# Nanobody substitutions against a bacterial acyltransferase domain

The surface covered by the nanobody was a largely hydrophobic patch of helices and adjoining loops on a bacterial phospholipid/glycerol acyltransferase domain-containing protein. All complexes were computer models, so every outcome was a prediction rather than a measurement.

Target sequence: MWVYLLQKLSWIILTPLFKFFLHLKISGQKNFNLVKQKQFFIIANHISYLDPFLVSATVPFFKFLKMDFRYMTKAYWFKIYPIIKFLGAYPLKRKQKTLEKTLAETEKFIEKGKQMLIFPEGTIPKQGERLPVRQGIAYLAKKYNLPILPIALKGSDRINGEKSVDIKKIFSRKYSVSVKIGKPFYYNDVADNNMDYHSVAYKIMEQVRMIL

Starting nanobody (VHH): QVQLVESGGGSVQAGGSLRLSCVASGDTSNIVIEGWFRQAPGKEREGVAALIRVFGLKYYADSVKGRFTVSLDNAKNTVYLQMNSLKPEDTALYYCAAVVYELGEDQDLEPYMYWGQGTQVTVSA

Modelled complex:
């Protein structure tokens, strides 16, 4: 109840701010209409501390009212921004022995019918860093066979500071952010029988990278 | 749709004052943010001041804090930028902008940004 309500309030507050200060450009919003199921995965590249909120801003409000989404984040961020717990964030549990145990809380939300926002790269890259794609998305996509909506984020890395977003950069209005929504797909659209989860996860992430 | 028309620009000596006006017309009931941007020759457009109607919050660029004030006259649908203690570096083309919630092509609520045509402010030394 509270997470749902606060997500809608945050959309109302943040989407005009993104439009006004970040020149937010969104393309492909009509592709939300191609997702026939109420529940689906969203996958995105991760380049900024604002990315979960930028993804939320891509959804037109009345469609967003039908959503209640969750995303995994590092426990560190809950100490800095405890409000994110009420906006759909849940903590990453580290040092788990199996993929299933690592994803247990994620699967709990999926089984509750939540929309899941997943960053297959797992973390924000440092300048010039290329991060591997985590196999968890391939496991989840195969197990649940839900539609996957790829979303590409561009430009939001420019407003990062050392440890968080740089508010002065946002208010300068010198930096533009764009978000592109691709067409939904399923596990079997990108996987074949001889691919392991690691290889499939790269194919899944390719759907985001192709629309950058 | 919303139309924005700026006025009040002109030339002034350093230390002087100007008051810019931005009159909004059309479907103005859903305006959620209004504000002012400026673009000096050879520079990128930058934010100057903003007013978020829902909470009455005002934001100012560091370069103008204490000198500029944004305000709203709801009865006239007019946003003002009072510019005091003007400096030559304030010389720029000043734009009014607004973000408005509107129904998009899919009959869903979306924020849209509208711009005025701009008004020139010139501050001589």

Residues were numbered sequentially along each chain, not by an antibody scheme. Each candidate was made from, and compared with, the template, meaning the best design up to that point.

## E34I

E34I, in CDR1, gave a poorer predicted binder than the starting design. It replaced an acidic side chain with a branched hydrocarbon, but neither nanobody could be placed reliably on the target, so contacts offered no explanation.

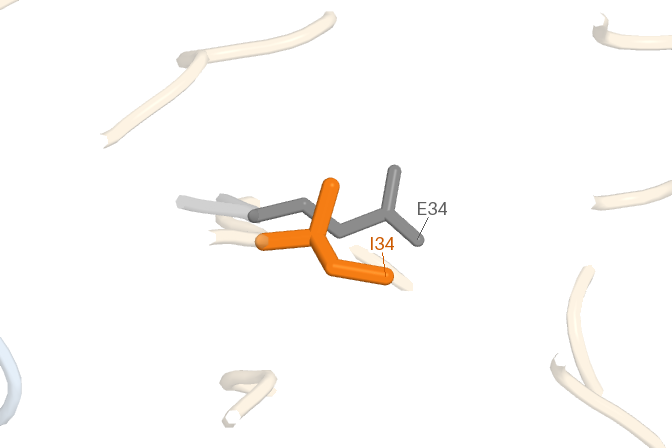
The E34I site, with no target residue near enough to draw; close-ups show the old side chain in gray, the new one in orange and target residues in blue. Throughout, dashed lines are the polar contacts of just the one model drawn; the discussion ignores those that don't recur across predictions.

## Y101V/P111T

The CDR3 pair Y101V/P111T came out behind in the prediction. An aromatic ring and a backbone-restraining proline were removed together, and with the binding mode still uncertain, neither could be singled out.

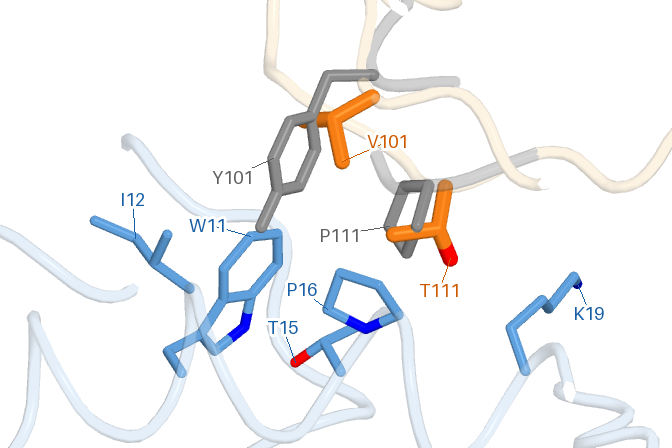
Y101V/P111T with target W11, I12, T15, P16 and K19.

## L103I/D106P/P111L/M113D

The predicted effect of L103I/D106P/P111L/M113D was negative. These substitutions relocated a proline and a negative charge within CDR3 and exchanged leucine for its isomer, without yielding a dependable complex to interpret.

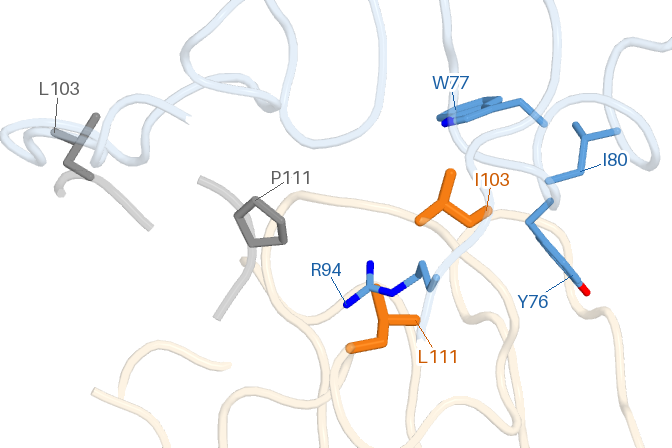
L103I and P111L with target Y76, W77, I80 and R94, the old binder laid onto the new pose.

## V99T/D106Y

With V99T/D106Y, the modelled interaction got weaker. One CDR3 position became more polar and another traded its charge for a ring, but the placement stayed unresolved. The starting design remained the template.

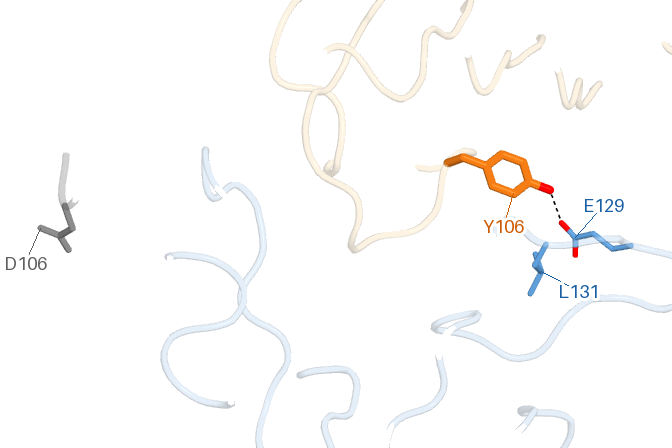
D106Y with target E129 and L131, the old binder laid onto the new pose.

## L103I

L103I alone produced a better predicted binder and became the template. The nanobody now adopted a well-defined position, with I103 of CDR3 against target F62. Isoleucine branches closer to the backbone than leucine and may have steadied the loop, although the earlier leucine had no trustworthy contacts for comparison.

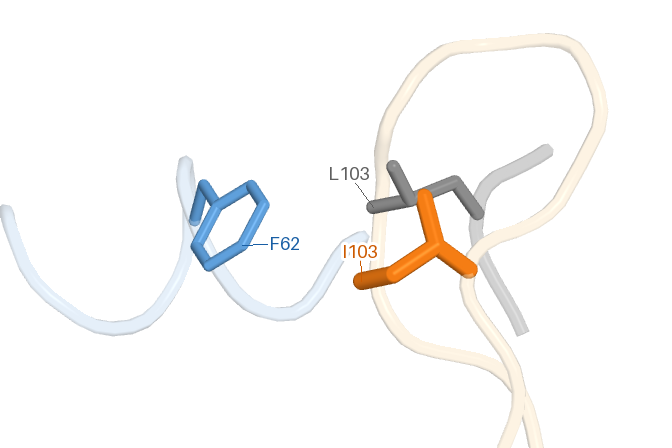
L103I with target F62.

## D108P

D108P, in CDR3, was predicted to be severely damaging. Binder D108 had rested against target P60, F61 and F62 and hydrogen-bonded to the backbone of F61 and F62. With proline, the complex was no longer well defined. Proline lacks a hydrogen-bonding side chain and restricts the backbone, and either property could have mattered.

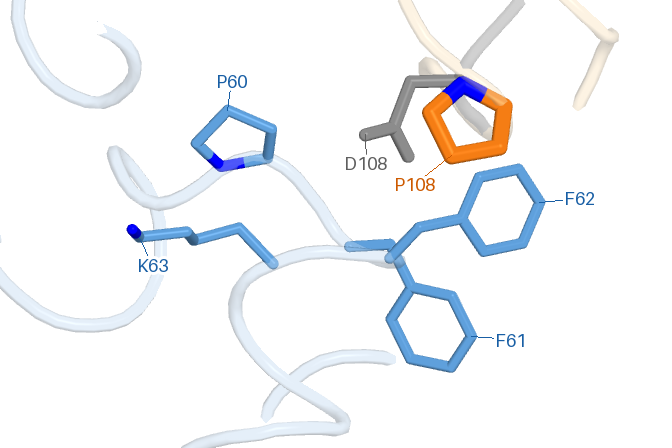
D108P laid onto the earlier pose, with target P60, F61, F62 and K63.

## D108Y

D108Y came out far behind in the prediction. The aspartate's contacts again gave way to an uncertain placement, even though tyrosine might have suited the target's phenylalanines. That two such different replacements fared alike suggested a need for a compact carboxylate able to accept hydrogen bonds from the target backbone. Binder D108 was kept.

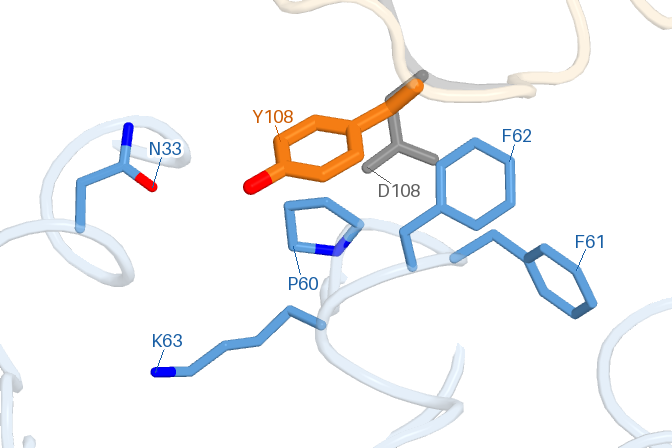
D108Y with target N33, P60, F61, F62 and K63.

## V32M/Y101F

V32M/Y101F was predicted to be advantageous and was carried forward. In CDR1, methionine touched target P16, as valine had. In CDR3, phenylalanine preserved the tyrosine's contacts with target W11, I12 and P16, while giving up a hydrogen bond to the I12 backbone. That bond therefore appeared dispensable on this nonpolar helix, although the gain could not be assigned to either substitution.

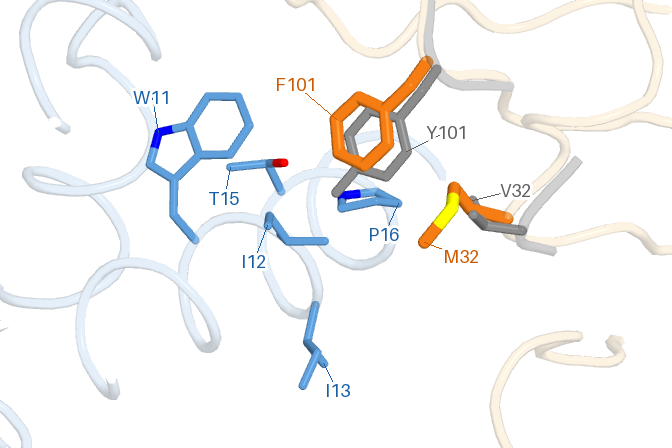
V32M/Y101F with target W11, I12, I13, T15 and P16.

## Y59I

Y59I, in CDR2, made the modelled interaction much stronger and entered the template. Tyrosine had contacted only target F171, whereas isoleucine reached both F21 and F171. The binder's framework also engaged: W36 and A49 formed backbone hydrogen bonds to target R173, and F37 met target H23. Meanwhile, binder P111 lost contact with target K19. The smaller aliphatic side chain probably fitted the phenylalanines better and let the framework settle closer.

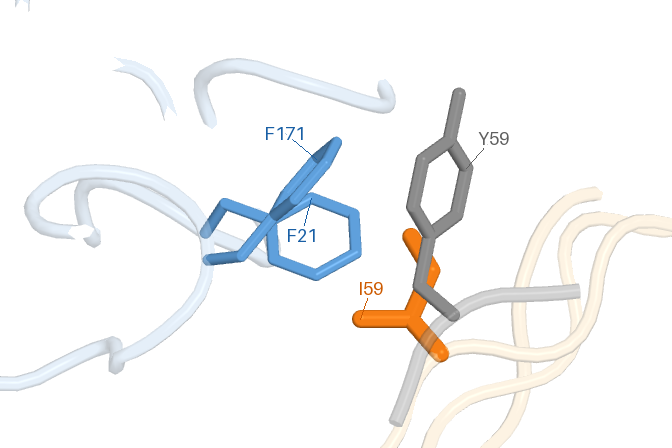
Y59I with target F21 and F171.

## I33V/R53I/V100A/Q107G

The candidate carrying I33V/R53I/V100A/Q107G came out ahead in the prediction, and all four substitutions were retained. In CDR1, I33 had lain against target P16, L17 and F20, while V33 contacted L17, F20 and F21, farther along the helix. Binder P111 also picked up target P16.

Binder positions 53 in CDR2 and 100 in CDR3 had no persistent target contact before or after, and position 107 only grazed target F62 in both designs. Position 33 thus showed the clearest change among the four, but its contribution was not isolated.

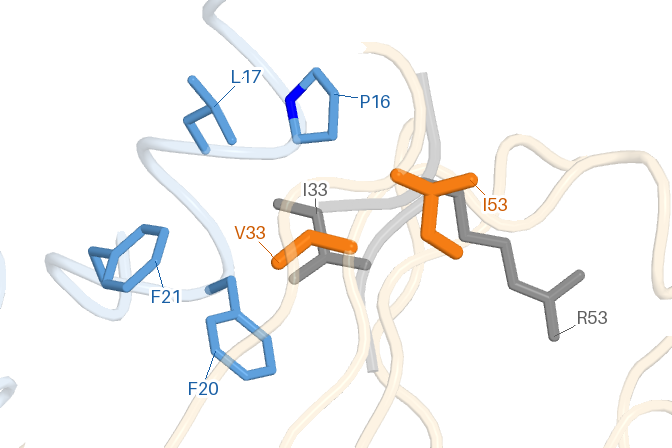
I33V and R53I with target P16, L17, F20 and F21.

## A50R

A50R, in CDR2, gave a far poorer predicted binder. Alanine had nestled against target F20 and F21, and with arginine no reliable arrangement emerged. A long, charged side chain was probably hard to accommodate where a methyl group had met aromatic rings.

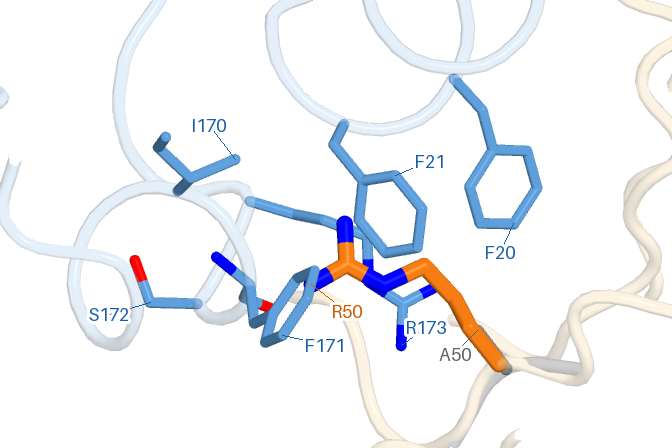
A50R laid onto the earlier pose, with target F20, F21, F171 and R173 among the residues drawn.

## F101L

F101L was predicted to be tolerated, with no clear gain, so the template kept phenylalanine. Leucine held on to target I12 and P16 but lost W11, which binder L109 contacted instead. Binder P111 also exchanged target P16 for K19. Neighbouring CDR3 residues may have compensated for the missing ring.

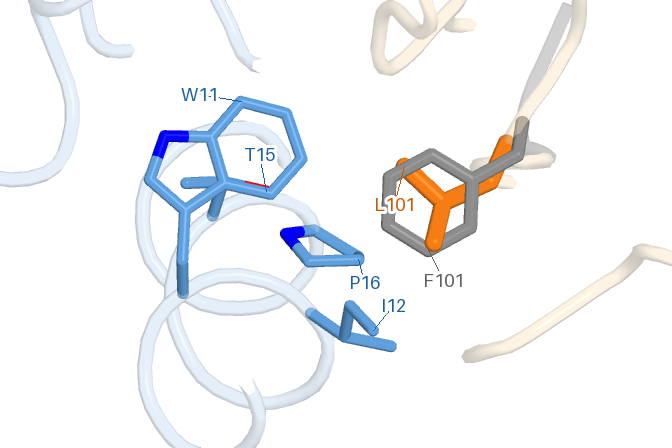
F101L with target W11, I12, T15 and P16.

## G35V/V99W

For G35V/V99W, the predicted effect was strongly negative. G35 in CDR1 had just brushed target F20, and V99 in CDR3 had sat against target P16, K19 and F20. The candidate could not be positioned with confidence. Both substitutions added bulk near the same target ring, which made crowding plausible without showing which was responsible.

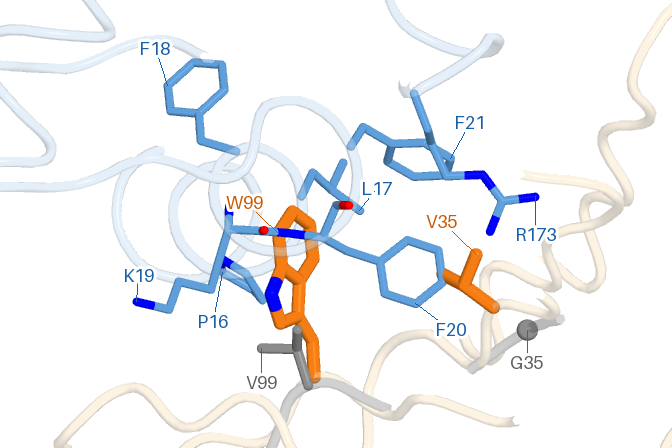
G35V/V99W laid onto the earlier pose, with target P16 through F21 and R173.

## I59Y

The reversion I59Y weakened the modelled interaction and was not kept. Tyrosine again touched target F171 without reaching F21, and binder P111 lost target P16. This supported the inference that isoleucine was favored because it engaged both phenylalanines. The framework contacts persisted, however, so they did not strictly depend on isoleucine.

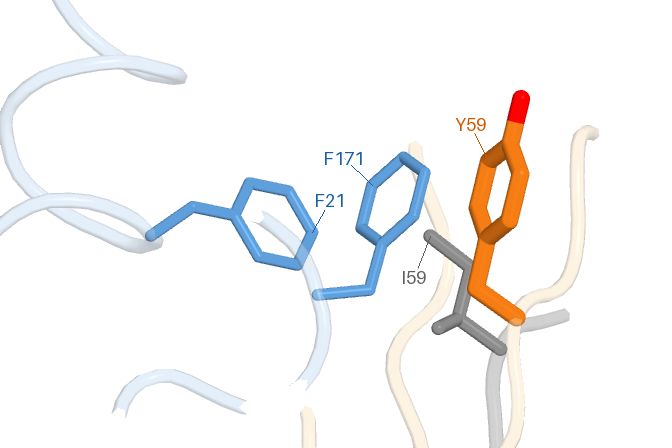
I59Y with target F21 and F171.

## G35A

G35A came out about level in the prediction, leaving the template unchanged. The added methyl group turned a marginal contact with target F20 into a full one, and binder P111 gained target K19. In exchange, binder V33 lost target F21, binder F37 lost target H23, and the hydrogen bond from binder W36 to target R173 disappeared. The gains and losses seemed to cancel.

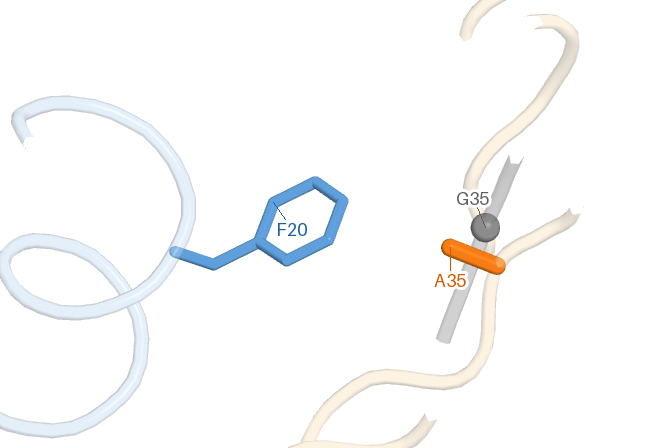
G35A with target F20.

## E34L

The predicted effect of E34L was neutral, and it was not adopted. Glutamate and leucine alike only skimmed target F20, while binder P111 lost target P16. Extra hydrophobicity apparently offered little at a CDR1 position so marginal to the interface.

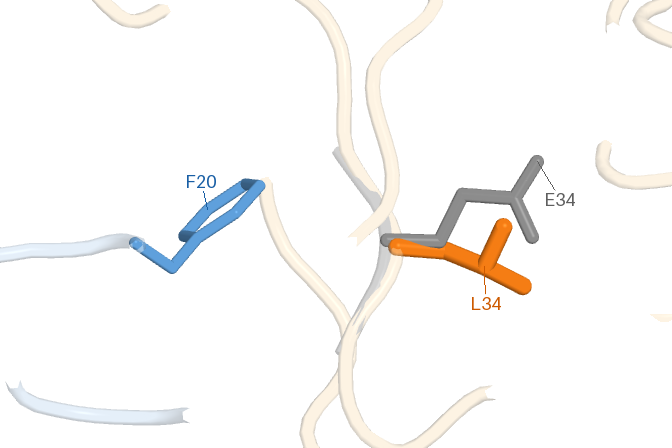
E34L with target F20.

## I52A/G107A/L109I/P111L

I52A/G107A/L109I/P111L was a poorer predicted binder than the template. In CDR2, I52 had covered target L17 and F21, whereas alanine scarcely reached L17. In CDR3, position 107 still grazed target F62, I109 contacted target F62 as well as F61, and L111 kept the proline's contacts with target T15 and P16.

The nanobody also shifted. Binder V33 moved from target F21 to P16, binder E44 met target K174, and binder G47 formed a hydrogen bond with target F171, backbone to backbone. The links from binder W36 to target R173 and from binder F37 to target H23 were lost. Reduced packing at position 52 may have contributed, but no candidate tested it alone.

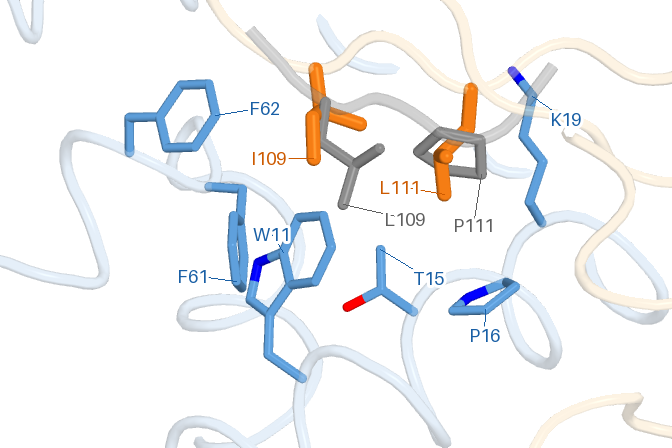
L109I and P111L with target W11, T15, P16, K19, F61 and F62.

## F55L/I59P/V99Y/M113Y

F55L/I59P/V99Y/M113Y fell far behind in the prediction. In the template's CDR2, F55 had contacted target I13, and I59 target F21 and F171. In CDR3, V99 and M113 had both rested on target K19 and F20, with V99 also reaching P16. No dependable complex remained after the substitutions. Proline may have distorted the CDR2 backbone, or the tyrosines may have crowded target F20, but these possibilities could not be separated.

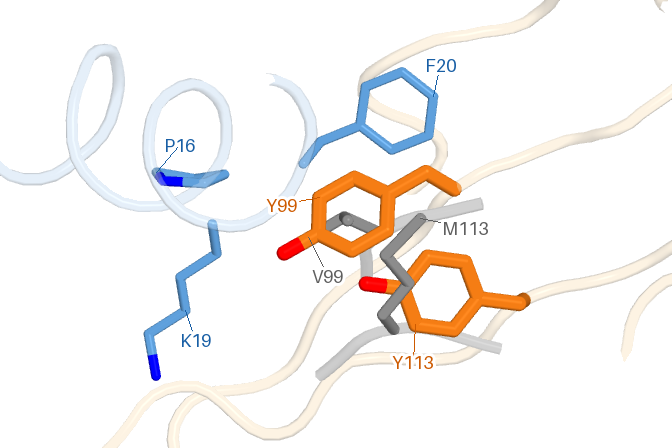
V99Y and M113Y with target P16, K19 and F20.

## The final design and the target's preferences

The best design combined V32M/I33V/R53I/Y59I/V100A/Y101F/L103I/Q107G. It was a far better predicted binder than the starting nanobody, and its interface was modelled with confidence.

Final sequence: QVQLVESGGGSVQAGGSLRLSCVASGDTSNIMVEGWFRQAPGKEREGVAALIIVFGLKIYADSVKGRFTVSLDNAKNTVYLQMNSLKPEDTALYYCAAVAFEIGEDGDLEPYMYWGQGTQVTVSA

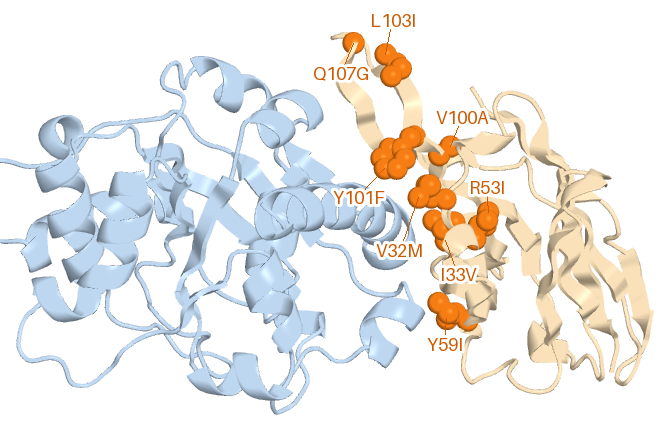
The final complex, with the target in pale blue, the binder in pale orange and side chains that differ from the start as orange spheres.

The predictions favored closely fitted hydrophobic side chains along the target helix from W11 to F21. Binder M32, F55, F101 and P111 covered its earlier turns, with phenylalanine or leucine acceptable at 101. Binder V33, A50, I52, V99 and M113 gathered around target L17, K19, F20 and F21, although most of these were never varied alone. The best-supported gain came from isoleucine in place of tyrosine at binder position 59, bridging target F21 and F171.

Polar anchors flanked this core. Binder D108 hydrogen-bonded to the backbone of target F61 and F62, with isoleucine preferred to leucine nearby at binder position 103, while framework W36 and A49 bonded to target R173.

The predictions disfavored replacing binder D108 with proline or tyrosine, placing arginine at 50, and combinations that put a large aromatic residue at 99 or trimmed I52. Overall, they favored keeping aspartate at 108, small residues at 35 and 50, and medium-sized aliphatic side chains against the target's aromatic rings.